Q: The target is a bacterial (S)-ureidoglycine aminohydrolase cupin domain-containing protein.

Target sequence: MNPNRKGHPLSLLKSVDTNPSFSPNESKALPERVIAGDPAFKTWAQDAAKDDLVHTGVWEATPGETRSIKGETFEFCHILSGVVEITPDAGDTVTYRAGDSFVMKPGFTGVWKTIETVRKIYVTVG

Starting nanobody, numbered sequentially along the chain: DVQLVESGGGLVQPGGSLRLSCAASESNLSYHDMAWYRQGPGEQRELVAVIEAEYSISYADSVKGRFTISRDNAKNMVYLLMSNLRPEDTAVYYCNRGSGSPWGQGTQVTVSS

Here is the predicted structure of the unmutated complex.
């Protein structure tokens, strides 16, 4: 049943596809942010809310090491597969694997080191 | 290769404001790391502001608190809002992306009394 859609959202409940079949957007880090390797990124953007302030999707990175600088952005990550080491500038390295979750709060600076091709669900705010 | 087009520059007095725009002719910018650079007379091009794909924003120390990078996914645009401009901000401003593109023409910003 399709309710009358004029002026209303089509759905307020939306699944996140963790194994998407549609084509990702492919990208690289700015050269100034690469520390080691030649990591490549894939982004499957799936939702935007709150006037484009909240973004949800799936992201993948191949092995390599980049500067991670959150600035004003909050990010939640849930690791679906692979292995990543996160080293805050002000802290010790933490290893995250499938099933692990973490947040990077505004002001975070550190290193994102992909050890095995990592796939994550992300939610970014700001 | 994506052709990037910068606009919004001009002549402004110290303390003034300008908003620069970055558009792509044939590509979606929303999912790329994007950056603004500037090049003053006789200077090398320097990084000014970065907005990463899907997250995080950072600035050169010389512009923190005065410049704001943003994007509008619906319009496929990246912006640089420059406030409290100073004569040393005078430069040609360029945008570029993480996967790289040919440099555009840039947009001239001149801060002069």
């Amino acid at each position: 049943m399709n309710p009358n859609r004029k002026g209303h959202p089509l759905s307020l409940l939306k699944s996140v596809d963790t194994n998407p079949s549609f084509s990702p957007n492919e990208s690289k880090a700015l050269p100034e942010r690469v520390i080691a390797g030649d990591p490549a990124f894939k982004t499957w953007a799936q939702d935007a809310a709150k006037d484009d302030l909240v973004h949800t999707g799936v992201w993948e990175a191949t092995p390599g090491e980049t500067r991670s600088i959150k600035g004003e952005t909050f990010e939640f990550c849930h690791i679906l597969s692979g292995v990543v080491e996160i080293t805050p500038d002000a802290g010790d390295t933490v290893t995250y694997r499938a099933g692990d979750s973490f947040v990077m709060k505004p002001g975070f600076t550190g290193v994102w080191k992909t050890i095995e091709t990592v796939r994550k669900i992300y939610v970014t705010v700001g | 290769d994506v052709q990037l087009v910068e606009s919004g520059g001009g002549l402004v007095q110290p303390g003034g404001s300008l908003r620069l725009s970055c558009a792509a002719s044939e590509s979606n910018l929303s999912y790329h790391d994007m950056a603004w650079y500037r090049q003053g007379p006789g200077e090398q091009r320097e990084l000014v502001a970065v907005i990463e794909a899907e997250y995080s924003i950072s600035y050169a120390d010389s512009v923190k608190g005065r410049f704001t990078i943003s994007r509008d996914n619906a319009k496929n645009m990246v912006y640089l809002l420059m406030s409290n401009l100073r004569p040393e901000d005078t430069a040609v401003y360029y945008c570029n992306r993480g996967s790289g593109s040919p440099w555009g023409q840039g947009t001239q910003v001149t801060v002069s009394s």

A: Every structure and outcome here comes from computational prediction, with no measurement of binding behind it.

Q: What happens with binder Ile57 to Leu, in CDR2?

A: Predicted binding is essentially unchanged, so the starting design remains the template on which variants are built. Isoleucine only grazes the target from Ile69 to Thr73. Leucine makes backbone hydrogen bonds with target Gly71 and Thr73, but they bring no clear benefit.

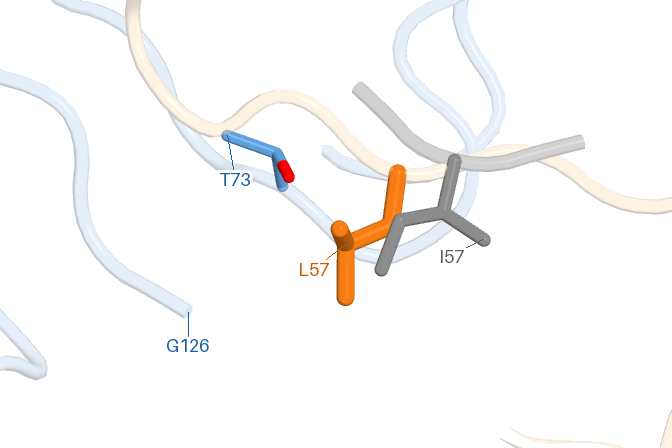
Ile57 to Leu near target Thr73 and Gly126, with the old side chain gray, the new one orange and target residues blue. These views use one predicted model apiece and draw its polar contacts as dashes; the discussion ignores those that don't recur across predictions.

Q: And Gly98 to Pro, in CDR3?

A: This variant scores below the template. Glycine lies lightly against target Lys28 to Pro31, and with proline the complex cannot be placed reliably. Proline may restrict the loop's backbone, though no dependable contacts confirm that.

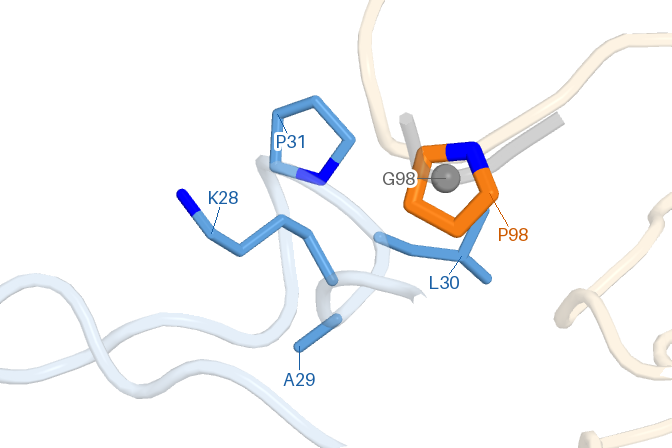
Gly98 to Pro beside target Lys28, Ala29, Leu30 and Pro31.

Q: What about Tyr31 to Trp, in CDR1?

A: Predicted affinity holds about level, and tyrosine stays. It rests against target Asn25 and Ala45, while tryptophan concentrates on Asn25 with packing and hydrogen bonds. The gains and losses may cancel.

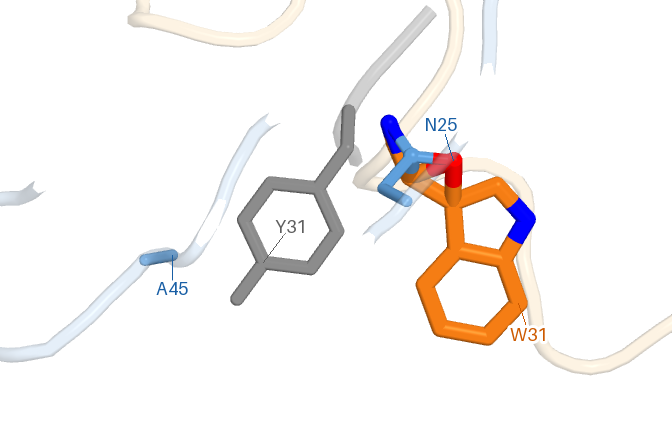
Tyr31 to Trp with target Asn25 and Ala45.

Q: How does Ser56 to Trp fare in CDR2?

A: Predicted binding is reduced. Serine sits against target Lys70, whereas the tryptophan variant has no trustworthy binding arrangement. The double ring is plausibly too bulky for this site.

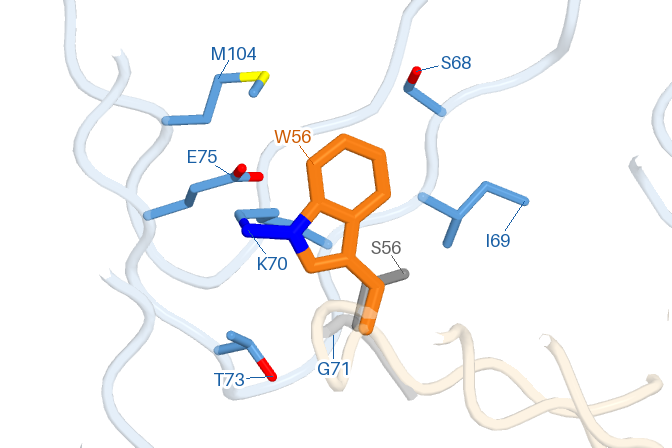
Ser56 to Trp among target residues including Ile69, Lys70, Thr73 and Glu75.

Q: What does Glu54 to Val do in the same loop?

A: Predicted affinity rises, and this variant becomes the template. Both residues lie against target Tyr122, although glutamate's backbone hydrogen bond to target Thr124 drops out here. A compact nonpolar side chain probably suits the aromatic neighbor better than a charged one.

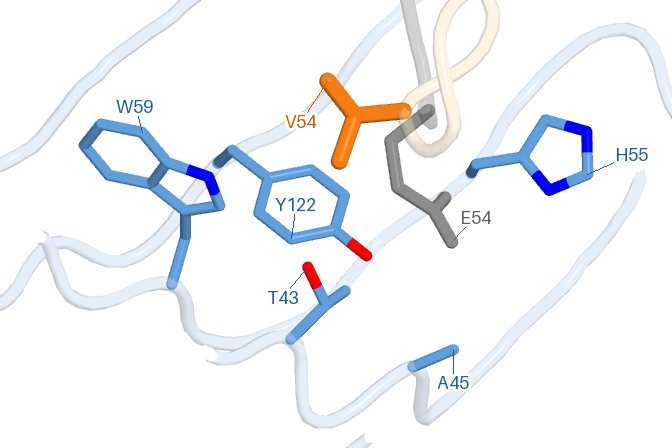
Glu54 to Val with target His55, Trp59 and Tyr122.

Q: And Asp33 to Tyr, in CDR1?

A: It scores far below the template. Aspartate just brushes target Lys28, Ala29 and Leu30, and tyrosine leaves the binder's placement uncertain. The larger side chain may be hard to accommodate.

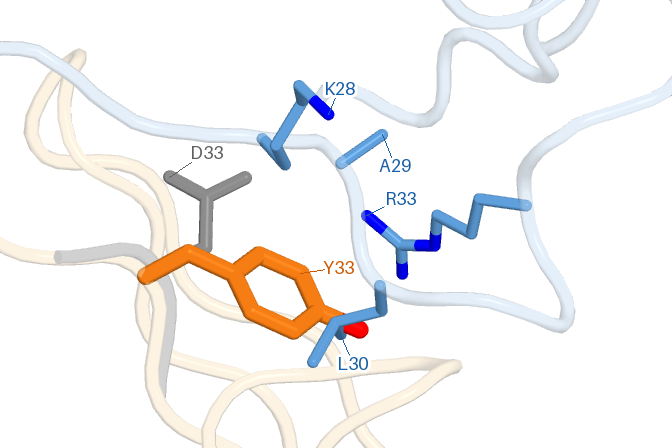
Asp33 to Tyr, overlaid on the earlier design's pose, near target Lys28, Ala29, Leu30 and Arg33.

Q: What comes of Ile57 to Thr, in CDR2?

A: Predicted binding is about the same, so the template stands. Faint contacts with target Lys70 to Thr73 give way to a backbone hydrogen bond to Thr73. Binder Glu52 also gains a salt bridge with target Lys70, without evident reward.

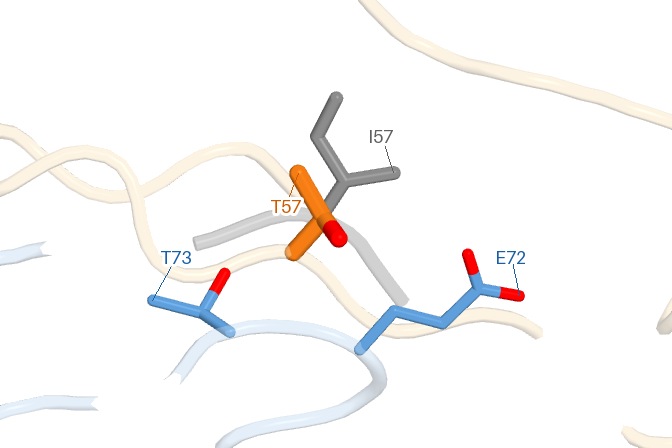
Ile57 to Thr beside target Glu72 and Thr73.

Q: And Ile57 to Lys?

A: Predicted binding is improved, and Lys57 joins the template. Where isoleucine hardly engages, lysine forms backbone hydrogen bonds with target Glu72 and Thr73 and reaches Gly126, the last residue of the target chain. Its length and positive charge may suit that spot.

Elsewhere, binder Val54 meets target Trp59, and binder Glu52 pairs with target Lys70 while nearing the like charge of target Glu75. The threonine variant has that salt bridge too, so it is unlikely to explain the gain alone.

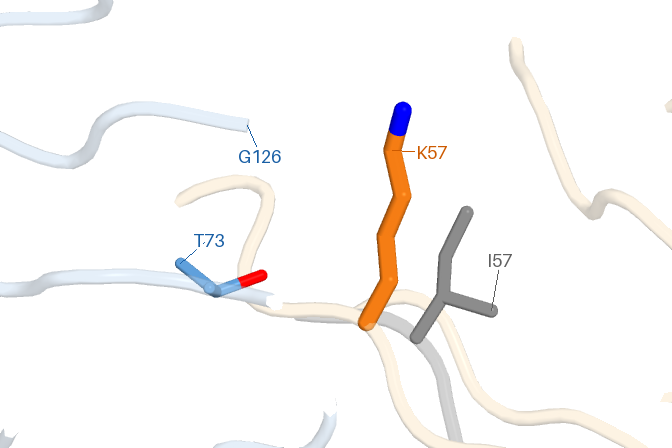
Ile57 to Lys with target Thr73 and Gly126.

Q: What about Ser30 to Ile, in CDR1?

A: The variant scores above the template and replaces it. Neither residue keeps a steady contact with the target, and binder Tyr31 loses its packing against target Ala45. The contacts do not explain this gain.

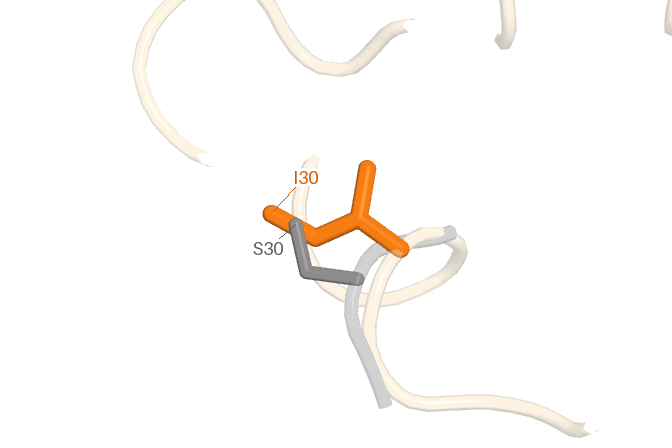
Ser30 to Ile, with no target residue close enough to be drawn.

Q: How does Ser99 to Gln do in CDR3?

A: Predicted affinity hardly moves, and serine is retained. Serine skims target Lys28, while glutamine settles against it and adds a hydrogen bond between its backbone and that of target Ala29. Extra contacts need not mean a better design.

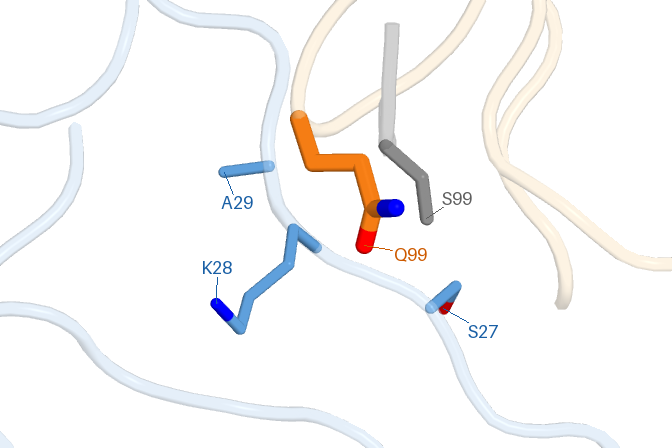
Ser99 to Gln near target Ser27, Lys28 and Ala29.

Q: What happens with Ser56 to Val, in CDR2?

A: Predicted affinity rises, and Val56 is carried forward. Serine hydrogen-bonds to target Lys70 and touches Thr73, whereas valine nestles against both. Its small branched side chain may fit their carbon atoms where tryptophan seems too large.

Binder Glu52 loses its salt bridge with target Lys70, but binder Lys57 gains a hydrogen bond to the backbone of target Gly126, and binder Tyr59 now leans on target Glu72.

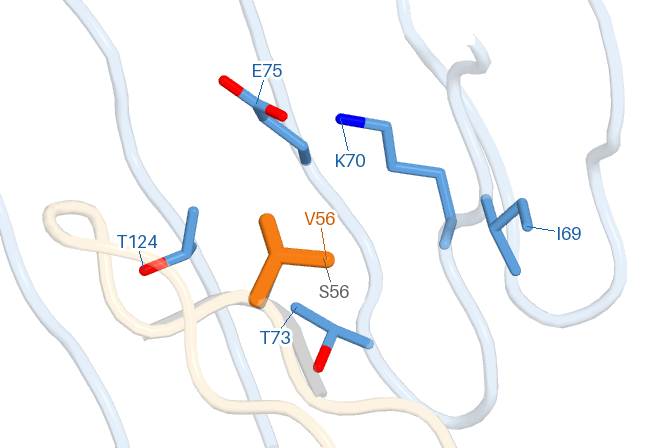
Ser56 to Val among target Ile69, Lys70, Thr73, Glu75 and Thr124.

Q: And Asp33 to Phe, in CDR1?

A: Predicted binding is greatly reduced. Aspartate now rests on target Leu30, and phenylalanine extends that contact to Ala29 and Phe41. Binder His32 and Ala53 gain contacts with target Glu26 and Thr43, respectively, but binder Lys57 loses its hydrogen bond to target Gly126. The ring may shift the binder at the expense of CDR2.

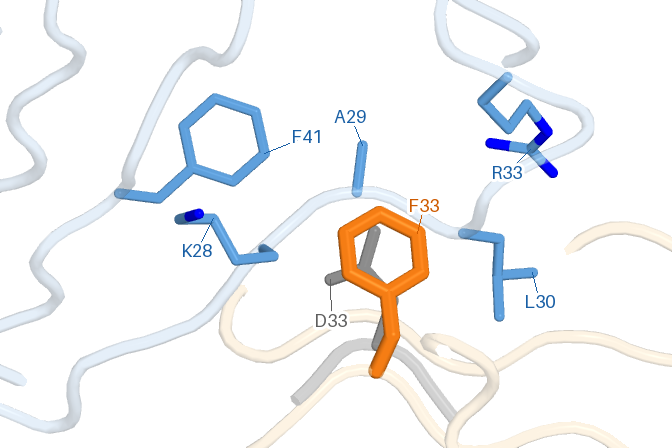
Asp33 to Phe with target Ala29, Leu30, Arg33 and Phe41.

Q: What does Tyr59 to Asn do, at the end of CDR2?

A: Predicted affinity falls sharply. Either side chain touches target Glu72, but with asparagine, binder Lys57 loses its hydrogen bonds to target Glu72 and Gly126. The aromatic ring may help hold this stretch of CDR2 in position.

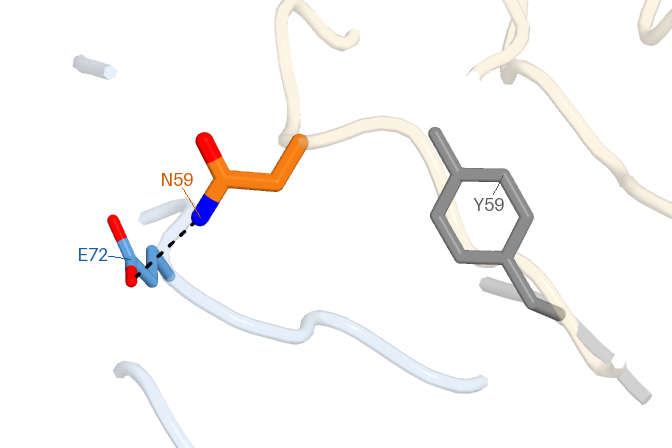
Tyr59 to Asn beside target Glu72, with the old binder overlaid on the new pose.

Q: What about Asp33 to Tyr on the current template?

A: It scores below this template as well. Tyrosine spreads from aspartate's contact with target Leu30 onto Lys28, Ala29 and Phe41, and binder Val54 gains packing against target Thr124. As with phenylalanine, the bond from binder Lys57 to target Gly126 disappears, suggesting that a ring here disturbs the fit elsewhere.

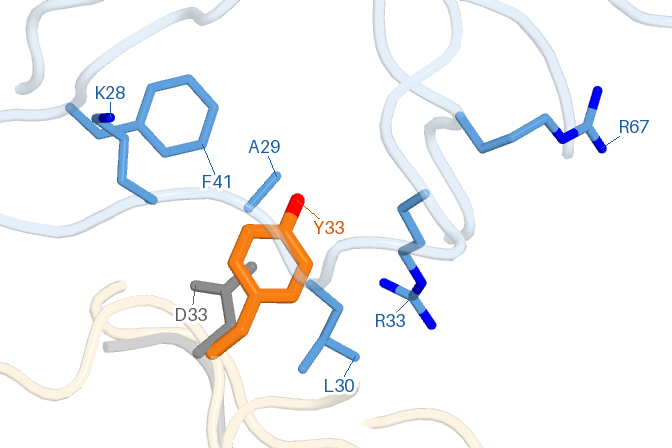
Asp33 to Tyr near target Lys28, Ala29, Leu30 and Phe41.

Q: And Tyr55 to Ile, in CDR2?

A: Predicted binding is reduced. Both residues contact target His55, but a flat ring may match histidine better than a branched chain does. Binder Lys57 again loses its hydrogen bond to target Gly126.

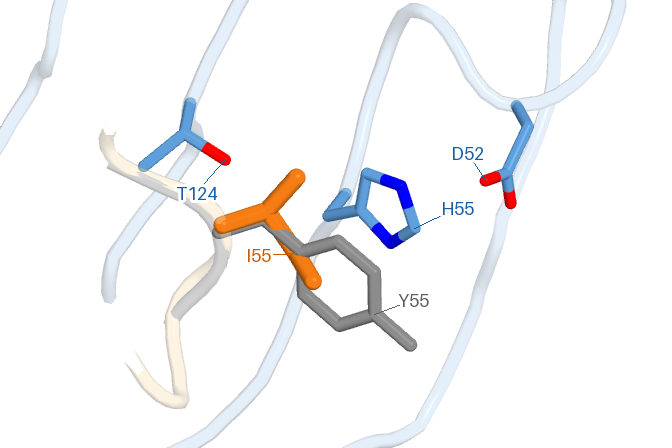
Tyr55 to Ile with target Asp52, His55 and Thr124.

Q: How does Val50 to Lys fare, at the start of CDR2?

A: It scores far below the template. Valine fits against target Leu30 and Arg33, and lysine yields no reliable model of the complex. A positive charge is probably unwelcome between a nonpolar leucine and a positive arginine.

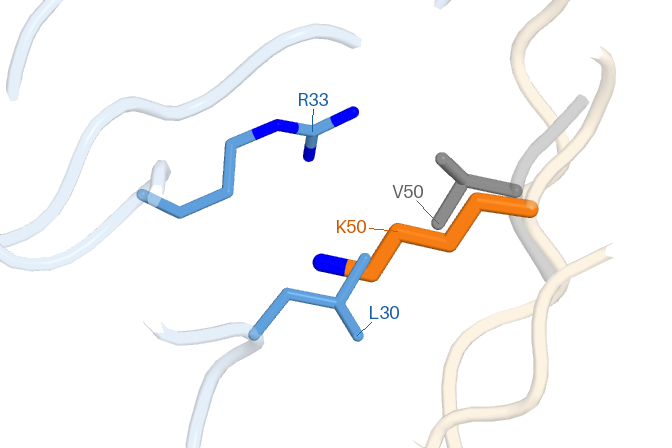
Val50 to Lys beside target Leu30 and Arg33.

Q: What comes of Lys57 to Thr?

A: Predicted affinity falls. Threonine keeps the backbone hydrogen bond to target Thr73 but lacks lysine's bonds to Glu72 and Gly126, and binder Tyr59 comes away from target Glu72. This supports the idea that lysine's reach matters.

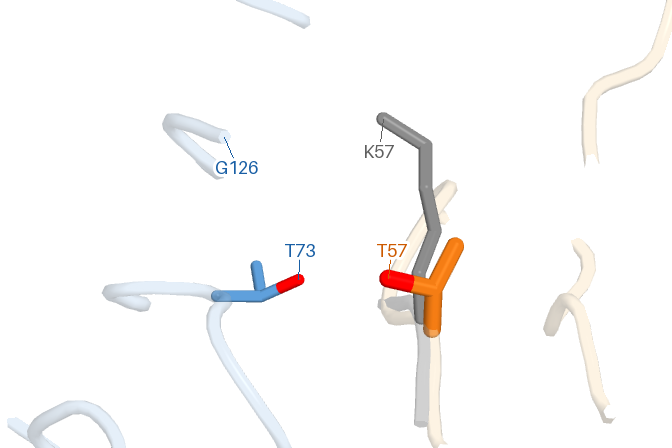
Lys57 to Thr near target Thr73 and Gly126.

Q: And Gly98 to Phe, in CDR3?

A: Predicted binding is reduced. Glycine scarcely meets target Leu30 and Pro31, while phenylalanine covers Lys28 through Pro31, yet binder Lys57 loses its bond to target Gly126. Together with the proline result, this suggests that glycine's small size or flexibility is useful.

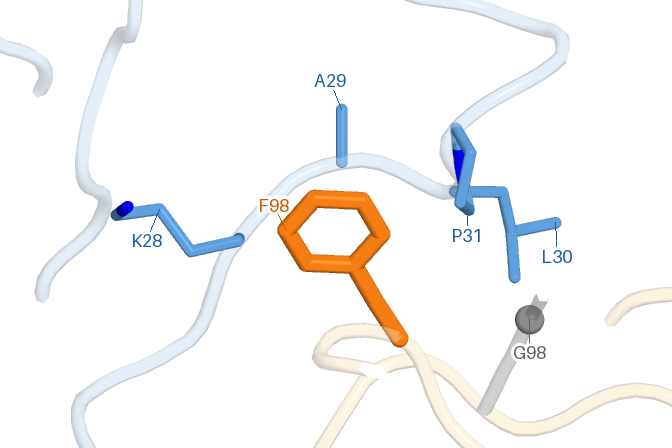
Gly98 to Phe along target Lys28 to Pro31, with the old binder overlaid on the new pose.

Q: What does Ser58 to Asp do, in CDR2?

A: It scores about level with the template, which keeps serine. The hydrogen bond to target Arg33 becomes a salt bridge, with added packing against target Ile69 and Gly71. The cost of stripping water from the charge may offset these gains.

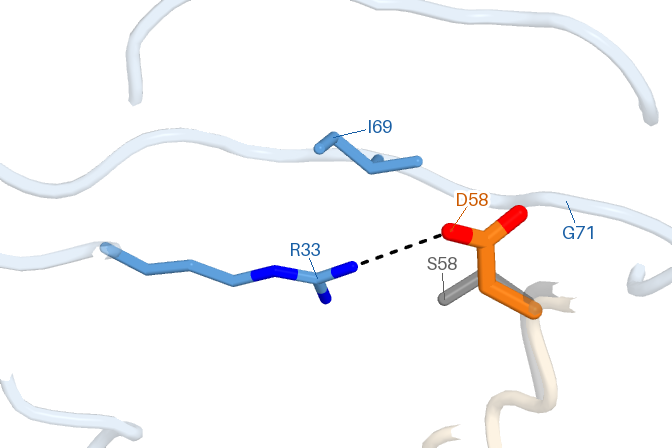
Ser58 to Asp with target Arg33, Ile69 and Gly71.

Q: Which design comes out best overall?

A: The one combining Ser30 to Ile, Glu54 to Val, Ser56 to Val and Ile57 to Lys. It scores far above the starting design, and its interface is predicted with confidence.

Final sequence: DVQLVESGGGLVQPGGSLRLSCAASESNLIYHDMAWYRQGPGEQRELVAVIEAVYVKSYADSVKGRFTISRDNAKNMVYLLMSNLRPEDTAVYYCNRGSGSPWGQGTQVTVSS

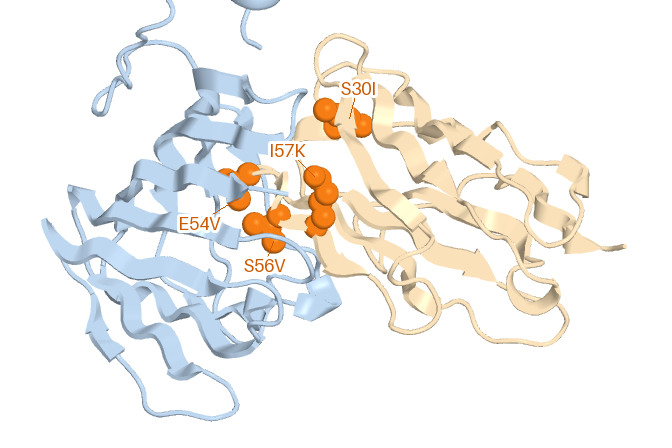
The whole final complex, with the target pale blue, the binder pale orange and side chains that differ from the start as orange spheres.

Q: What does this target want from a binder?

A: The predictions favor an interface carried mainly by CDR2. They prefer small nonpolar side chains at binder positions 54 and 56, the first against target Trp59 and Tyr122, the second against target Lys70 and Thr73. Lysine is favored at 57, where it bonds to target Glu72, Thr73 and Gly126, and tyrosines at 55 and 59, against target His55 and Glu72.

A second patch centers on target Leu30 and Arg33. Binder Asp33, Ala35 and Val50 surround the leucine, while binder Glu52 and Ser58 give the arginine polar partners, with aspartate serving about as well at 58. Binder Tyr37 hydrogen-bonds to target Glu32, and either tyrosine or tryptophan at binder position 31 covers target Asn25. Isoleucine is preferred to serine at binder position 30, for no reason visible in the contacts.

In the binder, the predictions argue against aromatic rings at 33, tryptophan at 56, lysine at 50, and proline or phenylalanine in place of Gly98. They also suggest judging a replacement by the whole interface, since several variants that add local packing lose the bond between binder Lys57 and target Gly126 and score below the template.